Researcher: The target is the transcriptional activator HlyU from a Phyllobacteriaceae bacterium: MSFLKKLFGLGGAAAPADEPAAETRDYKGYVIAAAPLREGAQWRLAGSVSRETDKGRQEHRFIRADVFADRADAIRFAFMKGERLVDELGENVFL

The starting design is a 79-residue minibinder: MEKEEKIRKLLRQIVYQIKDAREDTKAYIKYILEEGKEAGEFDEEEVEAVIYEIRQQMKRLNKMFKKLYELVKELEEEQ

A model of the two together, with the target as the first chain:
């Protein structure tokens, strides 16, 4: 069921041909993906926090009501949101 | 003591998770309402996927409460 991949663009496969790929950043041992969703002329804040472990991949997806005209702003705030999740929840981010 | 600090930290994390889940839920609901308005009806698969994501937030919160319970039990055993 890849509704969320299609909805949020996190998988990239359903994205329009001219839509940029998701950006990632390593943060405190976690991978933060900034994957804003195109909504007309605007970009919705969305992304994920993930980690590979010996027991498999863990992931925490997020979305917000915030939209931006400039994709770079959406990217910046998505990284800030993902980093906040890591800082606030630590190991509990994947419960 | 160390256990008391872990309990305080977990309580703060629980408050954060509640606030964060509220914002996530608002965004998911806004999305579904806009989609339904544009399409003239709701897509059942989209609604179910949104419910799934909201449930993940609730499951996380429930697991945090379970951890809190266990920490409190451990503190009582140490006293």
């Amino acid at each position: 069921m890849s509704f969320l991949k299609k909805l949020f663009g996190l998988g990239g496969a359903a994205a329009p041909a001219d839509e940029p790929a998701a950006e990632t950043r390593d943060y405190k041992g976690y991978v933060i993906a900034a994957a804003p969703l195109r909504e007309g002329a605007q970009w919705r804040l969305a992304g994920s926090v993930s980690r590979e472990t010996d027991k498999g991949r863990q992931e925490h997806r997020f979305i917000r009501a915030d939209v931006f005209a400039d994709r770079a702003d959406a990217i910046r705030f998505a990284f800030m949101k993902g980093e906040r999740l890591v800082d606030e929840l630590g190991e509990n981010v994947f419960l | 003591m160390e256990k008391e600090e872990k309990i305080r930290k977990l309580l703060r994390q629980i408050v954060y998770q509640i606030k964060d889940a509220r914002e996530d839920t608002k965004a998911y609901i806004k999305y579904i309402l806009e989609e339904g308005k544009e399409a003239g009806e709701f897509d059942e698969e989209e609604v179910e996927a949104v419910i799934y994501e909201i449930r993940q937030q609730m499951k996380r919160l429930n697991k945090m409460f379970k951890k809190l319970y266990e920490l409190v039990k451990e503190l009582e055993e140490e006293q």

Where does it sit?

Modeller: Its first helix lies across a target helix, from Lys81 to Leu89, and the target's Ile63 and Arg64. Its second helix reaches the target's His60, Arg61 and the loop from Asn92 to Leu95. All structures and binding outcomes here are computed predictions, not measurements.

Researcher: What does Gln13Ile do in the binder's first helix?

Modeller: Gln13 rests against the target's Leu89 and hydrogen bonds to its backbone and to Asn92. The substitution is predicted to be neutral, so the starting design remains the running best. Isoleucine loses the hydrogen bonds but still touches Leu89, as binder Gln17 now does, so nonpolar packing may compensate.

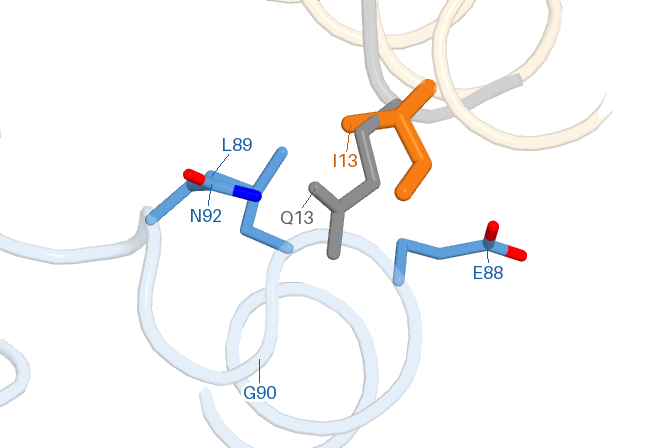
Gln13Ile near the target's Leu89 and Asn92, with the old side chain gray, the new one orange and target residues blue. Throughout, dashed lines are the polar contacts of just the one model drawn; the text goes by what most predictions agree on, which may be fewer bonds.

Researcher: And Arg60Glu, in the second helix?

Modeller: Arg60 lies against the target's His60 and Leu95 and hydrogen bonds to the backbone of Val93 and Leu95. This candidate is predicted to bind much more weakly and is dropped. No reliable placement emerges for it. Glutamate probably lacks the reach, and it cannot donate hydrogen bonds as arginine does.

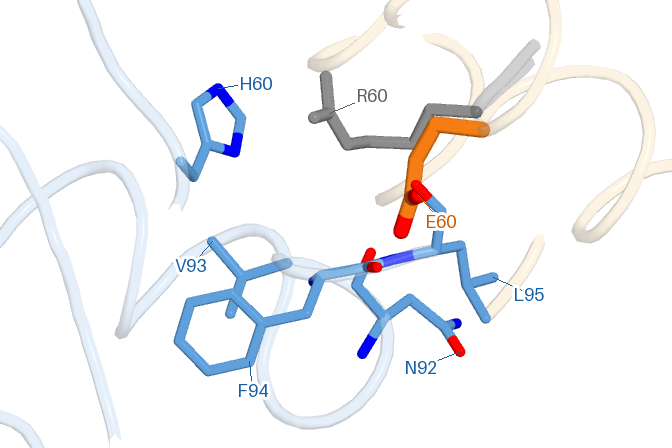
Arg60Glu, overlaid on the earlier design's pose, near the target's His60, Val93 and Leu95.

Researcher: What about Gln13Tyr with Arg60Met?

Modeller: Both original residues hydrogen bond to the target's backbone, at Leu89 and at Val93 and Leu95 respectively. The pair is expected to hurt badly and is rejected. The binding arrangement is again uncertain, so either aromatic bulk or the loss of arginine's charged tip could be responsible.

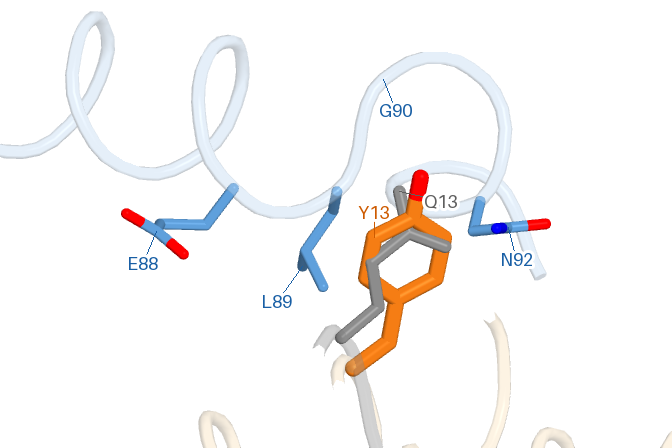
Gln13Tyr beside the target's Glu88, Leu89 and Asn92.

Researcher: How does Glu35Met with Glu48Gln fare?

Modeller: These glutamates, in the first and second helix respectively, have no lasting contact with the target. The candidate is predicted to bind more tightly and becomes the running best. Neither new residue makes a steady contact here, so contacts don't explain the gain. Reducing the binder's negative charge may contribute.

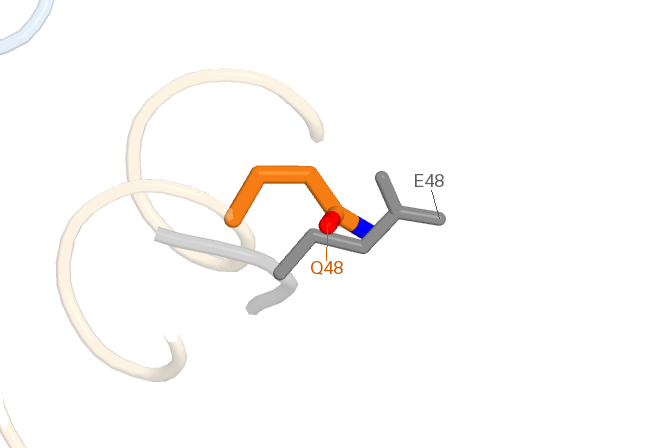
Glu48Gln, with no target residue near enough to show.

Researcher: What happens with Glu38Ile?

Modeller: Glu38, late in the first helix, has no regular partner on the target. The substitution is predicted to be beneficial and is carried forward. Ile38 leans on the target's Glu39, while binder Glu53 loses a contact with target Leu4. Replacing an acid near Glu39 plausibly removes repulsion and adds packing against that residue's carbon chain.

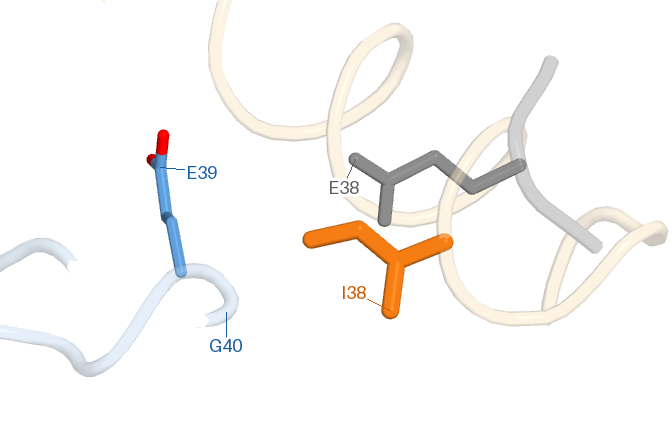
Glu38Ile by the target's Glu39 and Gly40, with the old binder overlaid on the new pose.

Researcher: Suppose Asp24Phe comes with Val50Asn?

Modeller: Asp24, in the first helix, forms a salt bridge with the target's Arg64; Val50, in the second, has no stable contact. Weaker binding is predicted, and neither is kept. Phe24 covers the target's Arg61, Phe62 and Ile63, and Asn50 hydrogen bonds to Arg61. However, Arg64 loses its salt bridges to both binder Asp24 and Asp20, which may outweigh the added packing.

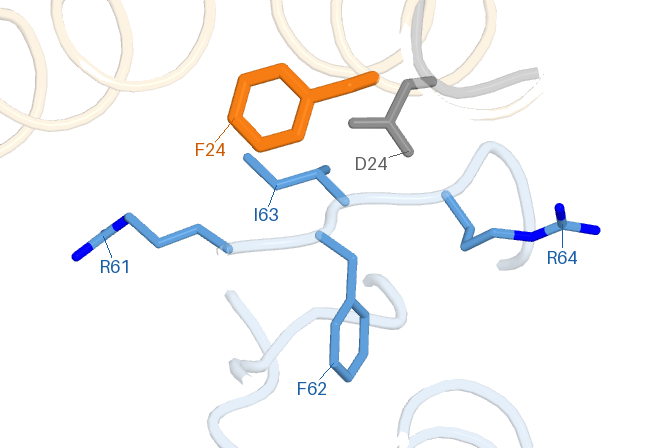
Asp24Phe alongside the target's Arg61, Phe62, Ile63 and Arg64.

Researcher: And Tyr31His with Glu45Ala?

Modeller: Tyr31, in the first helix, touches the target's Leu37, Glu39, Arg44 and Ile63, while Glu45, in the second, has no steady partner. This pair is expected to help, and it joins the running best. His31 gives up Arg44, retains the other contacts and hydrogen bonds to Glu39; binder Asp24 also settles against Ile63. The new bond is a plausible cause, but Ala45 removes a negative charge without making contact, so the credit can't be assigned.

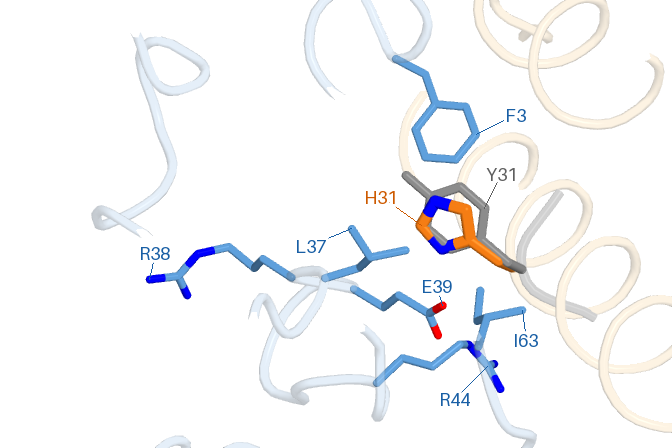
Tyr31His among the target's Leu37, Glu39, Arg44 and Ile63.

Researcher: What do Lys30Leu and Arg60Lys do together?

Modeller: Lys30, in the first helix, grazes the target's Arg44 and Ala65, and Arg60 now simply rests on target His60 and Leu95. The combination is predicted to be deleterious and is set aside. Leu30 meets Ala65, while Lys60 keeps Leu95 and hydrogen bonds to the target's His60 and Val93 backbone. Packing lost elsewhere, including binder Tyr16 on target Leu85, may cost more than these contacts supply.

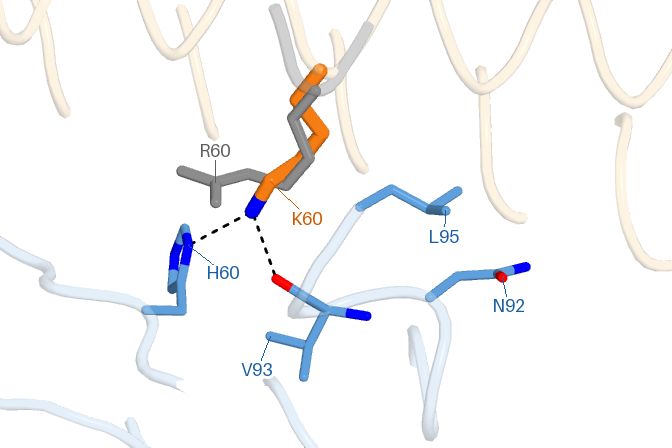
Arg60Lys near the target's His60, Val93 and Leu95.

Researcher: What about Leu10Glu?

Modeller: Leu10, early in the first helix, only brushes the target's Asn92. The candidate is predicted to bind more weakly, so leucine stays. Glu10 finds no steady partner, and binder Gln13 loses its bond to the target's Leu89 backbone. Leucine may help position the neighbouring interface residues.

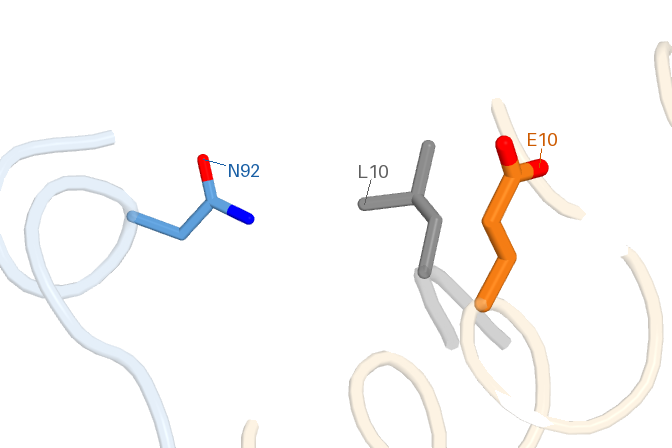
Leu10Glu with the target's Asn92.

Researcher: How does Gln13Phe compare?

Modeller: In the running best, Gln13 touches the target's Leu89 and hydrogen bonds to Asn92 and the backbone of Glu88 and Leu89. Phenylalanine is predicted to be strongly deleterious and is not adopted. It only lies against Asn92. Since isoleucine gives up hydrogen bonding at no apparent cost in the starting design, the likelier problem is fitting a large ring here.

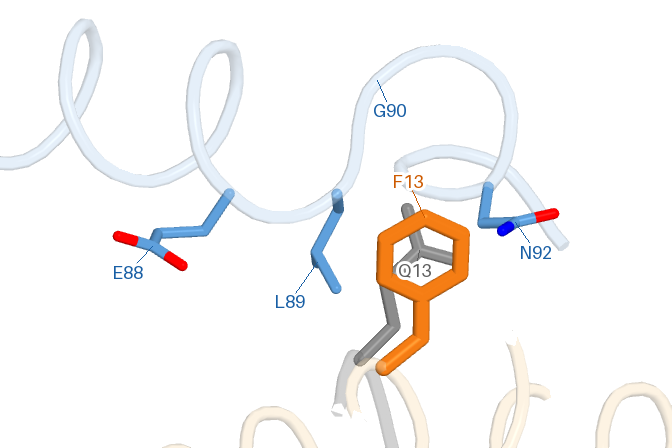
Gln13Phe next to the target's Glu88, Leu89 and Asn92.

Researcher: And Gln13Tyr paired with Asp24Gln?

Modeller: Gln13 has those same contacts, while Asp24 bridges to the target's Arg64, touches Ile63 and hydrogen bonds to its backbone. Much weaker binding is predicted, and the running best stands. Tyr13 meets the target's Leu89, Asn92 and Leu95 without hydrogen bonding. Gln24 holds on to Ile63 and adds target Phe62, but loses the salt bridge. This fits a poor tolerance for rings at binder position 13, though both substitutions may contribute.

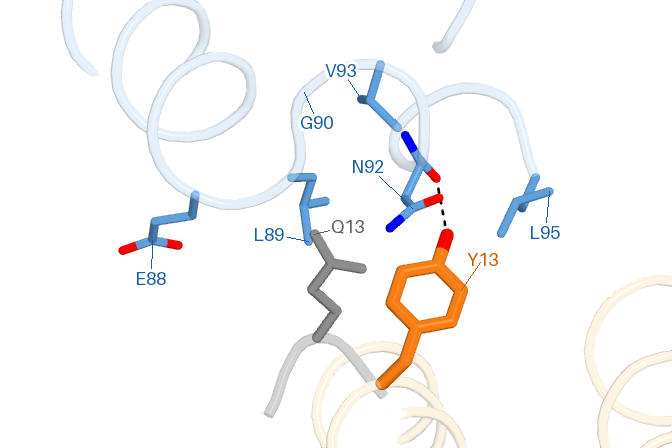
Gln13Tyr amid the target's Leu89, Asn92 and Leu95.

Researcher: What comes of Asp24Asn with Glu53Tyr?

Modeller: Asp24 engages the target's Ile63 and Arg64, and Glu53, in the second helix, lies against target Arg61. The pair is expected to hurt and is discarded. Asn24 keeps Ile63 and gains target Phe62 but loses Arg64, while Tyr53 hardly reaches Arg61. Removing acids beside these arginines probably reduces electrostatic attraction.

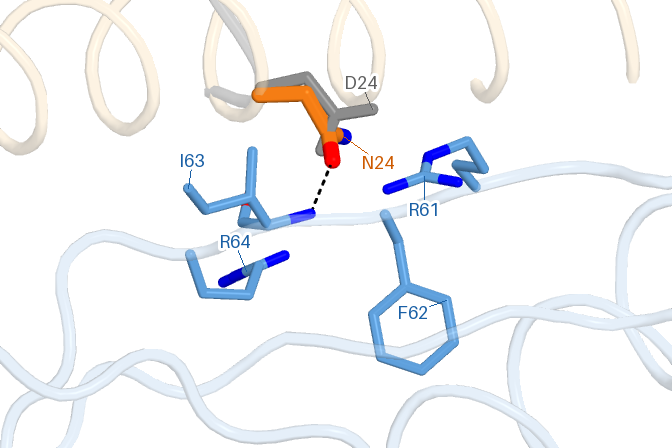
Asp24Asn facing the target's Arg61, Phe62, Ile63 and Arg64.

Researcher: What about Glu46Ser with Arg60Lys?

Modeller: Glu46, in the second helix, has no persistent contact; Arg60 sits on the target's His60 and Leu95. This candidate is predicted to bind far more weakly and is dropped. The binder shifts, neither new residue holds the target, and binder Gln13 loses its bond to the target's Glu88 backbone. Both candidates containing Lys60 suggest that positive charge alone may not replace arginine, although neither isolates that substitution.

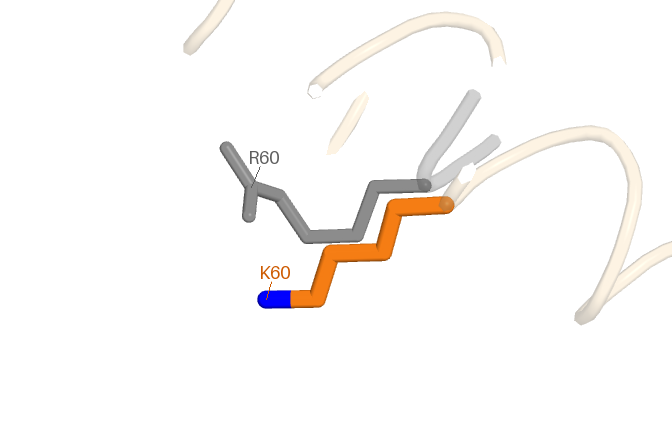
Arg60Lys, with the old binder overlaid on the new pose and no target residue close enough to show.

Researcher: What does Val15Ile do?

Modeller: Val15 is in the first helix but makes no regular target contact. Predicted binding is about the same, so valine remains. Ile15 has no steady partner either, and although binder Gln17 gains contact with target Leu89, a modest enlargement outside the interface seems to matter little.

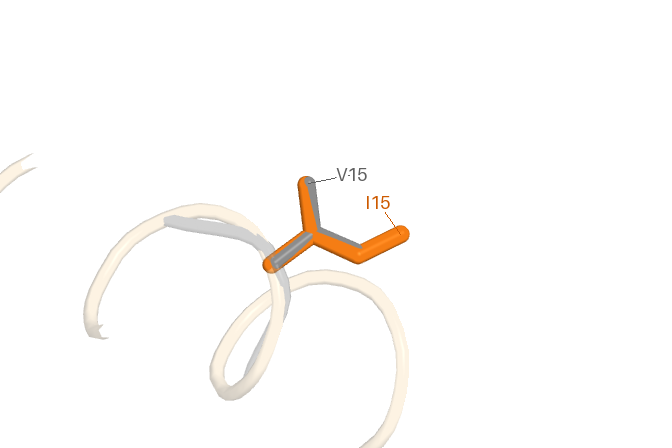
Val15Ile, with no target residue within drawing range.

Researcher: And Ile38Val with Tyr52Trp?

Modeller: Ile38 touches the target's Glu39, whereas Tyr52, in the second helix, has no lasting contact. Together the substitutions are predicted to be deleterious, and neither goes forward. The shorter Val38 loses Glu39, while Trp52 reaches the target's Leu7 and Phe8. That new hydrophobic contact may fail to repay the loss, or tryptophan may carry a cost of its own.

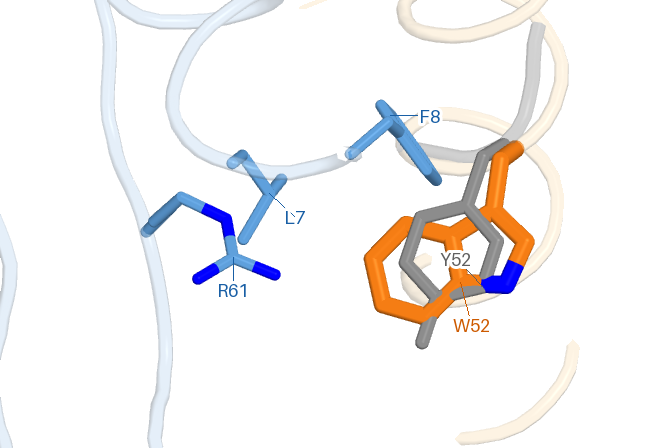
Tyr52Trp near the target's Leu7, Phe8 and Arg61.

Researcher: How does Tyr16Gly fare?

Modeller: Tyr16, in the first helix, hydrogen bonds to the target's Lys81 and spreads over Arg84, Leu85, Glu88 and Leu89. Glycine is expected to hurt, so tyrosine is retained. All of those contacts disappear. The ring probably provides useful coverage of the target helix, and glycine's flexibility may also loosen the binder's own helix.

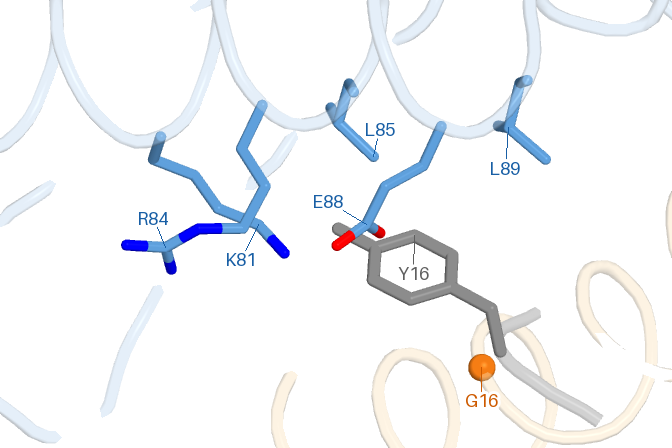
Tyr16Gly opposite the target's Lys81, Arg84, Leu85, Glu88 and Leu89.

Researcher: What if Gln17Ala accompanies Asp24Asn?

Modeller: Gln17, in the first helix, skims the target's His60 and Leu89, and Asp24 holds target Ile63 and Arg64. The pair is predicted to be neutral, leaving the running best unchanged. Ala17 still skims Leu89. Asn24 preserves the Ile63 contacts and this time hydrogen bonds to Arg64, suggesting that an uncharged polar link can stand in for the salt bridge.

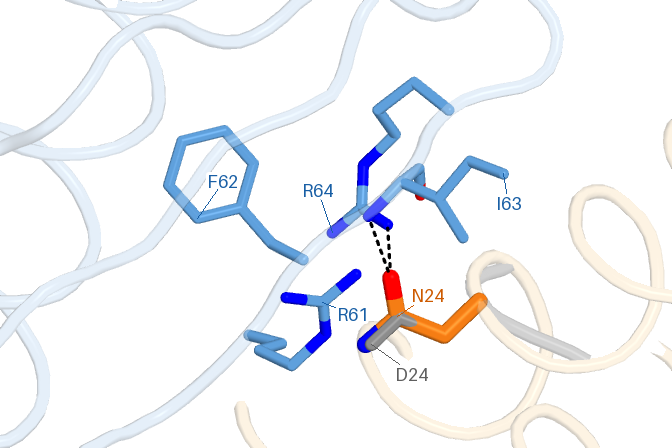
Asp24Asn beside the target's Ile63 and Arg64.

Researcher: What about Leu10Tyr with Glu46Val?

Modeller: Leu10 lightly touches the target's Asn92, and Glu46 has no steady partner. The candidate is predicted to bind much more weakly and is rejected. Tyr10 presses on target Asn92 and Leu95, Val46 grazes target Leu7, and binder Tyr16 loses target Leu85. A bulky ring may disturb how the helix sits, but the contacts don't clearly explain so large a drop.

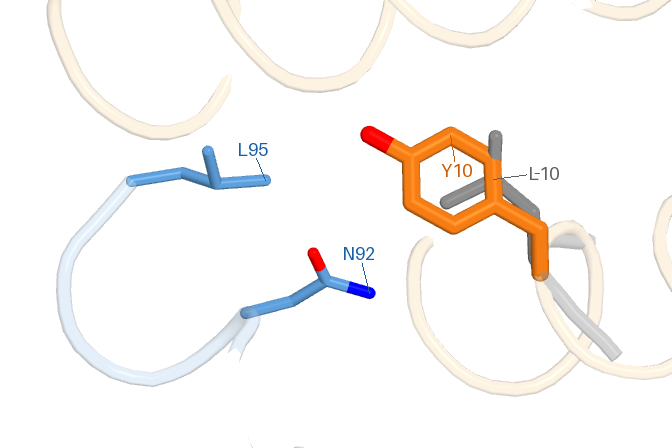
Leu10Tyr by the target's Asn92 and Leu95.

Researcher: And Asp24His with Lys63Ile?

Modeller: Asp24 contacts the target's Ile63 and Arg64, while the binder's Lys63, in the second helix, rests on target Leu95. These substitutions are expected to hurt and are not kept. The new isoleucine still meets Leu95. His24 lies along the target's Arg61, Phe62 and Ile63 and keeps the backbone bond, but loses Arg64. That loss is a plausible cause, though the effects can't be separated.

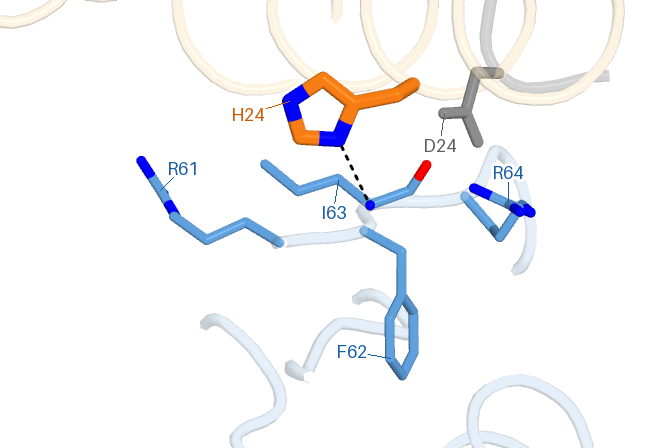
Asp24His alongside the target's Arg61, Phe62, Ile63 and Arg64.

Researcher: Which design is best overall?

Modeller: The one carrying Tyr31His, Glu35Met, Glu38Ile, Glu45Ala and Glu48Gln. It is predicted to bind far more tightly than the start, with a confidently modelled interface. Its sequence is: MEKEEKIRKLLRQIVYQIKDAREDTKAYIKHILEMGKIAGEFDEAEVQAVIYEIRQQMKRLNKMFKKLYELVKELEEEQ

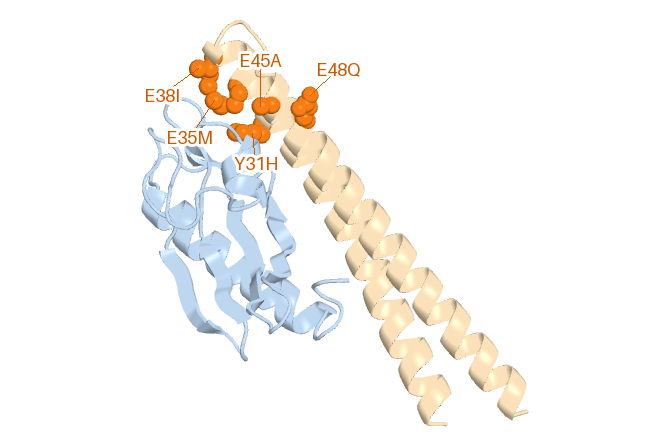
The whole final complex, with the target pale blue, the binder pale orange and side chains that differ from the start as orange spheres.

Researcher: So what does this target want from a binder?

Modeller: The predictions favor a first helix with glutamine at position 13, where isoleucine also appears tolerated, and tyrosine at 16 to cover the target helix. They favor Asp20 paired with the target's Arg64 and Lys81, and a small polar residue at 24 that keeps a link to Arg64. Around the target's Glu39, they favor binder His31 as a hydrogen bond partner and nonpolar Met35 and Ile38 for packing, though only Ile38 is assessed alone. On the second helix, they favor arginine at 60 against the target's His60 and Leu95, with binder Glu53, Lys63 and Lys67 meeting target Arg61, Leu95 and Asn92 respectively.

Every predicted gain removes glutamate that has no steady target contact, while the acids facing target arginines stay. The predictions argue against aromatic rings at binder position 13, replacing Leu10 or Arg60, stripping away Tyr16, and trading the link to the target's Arg64 for extra packing.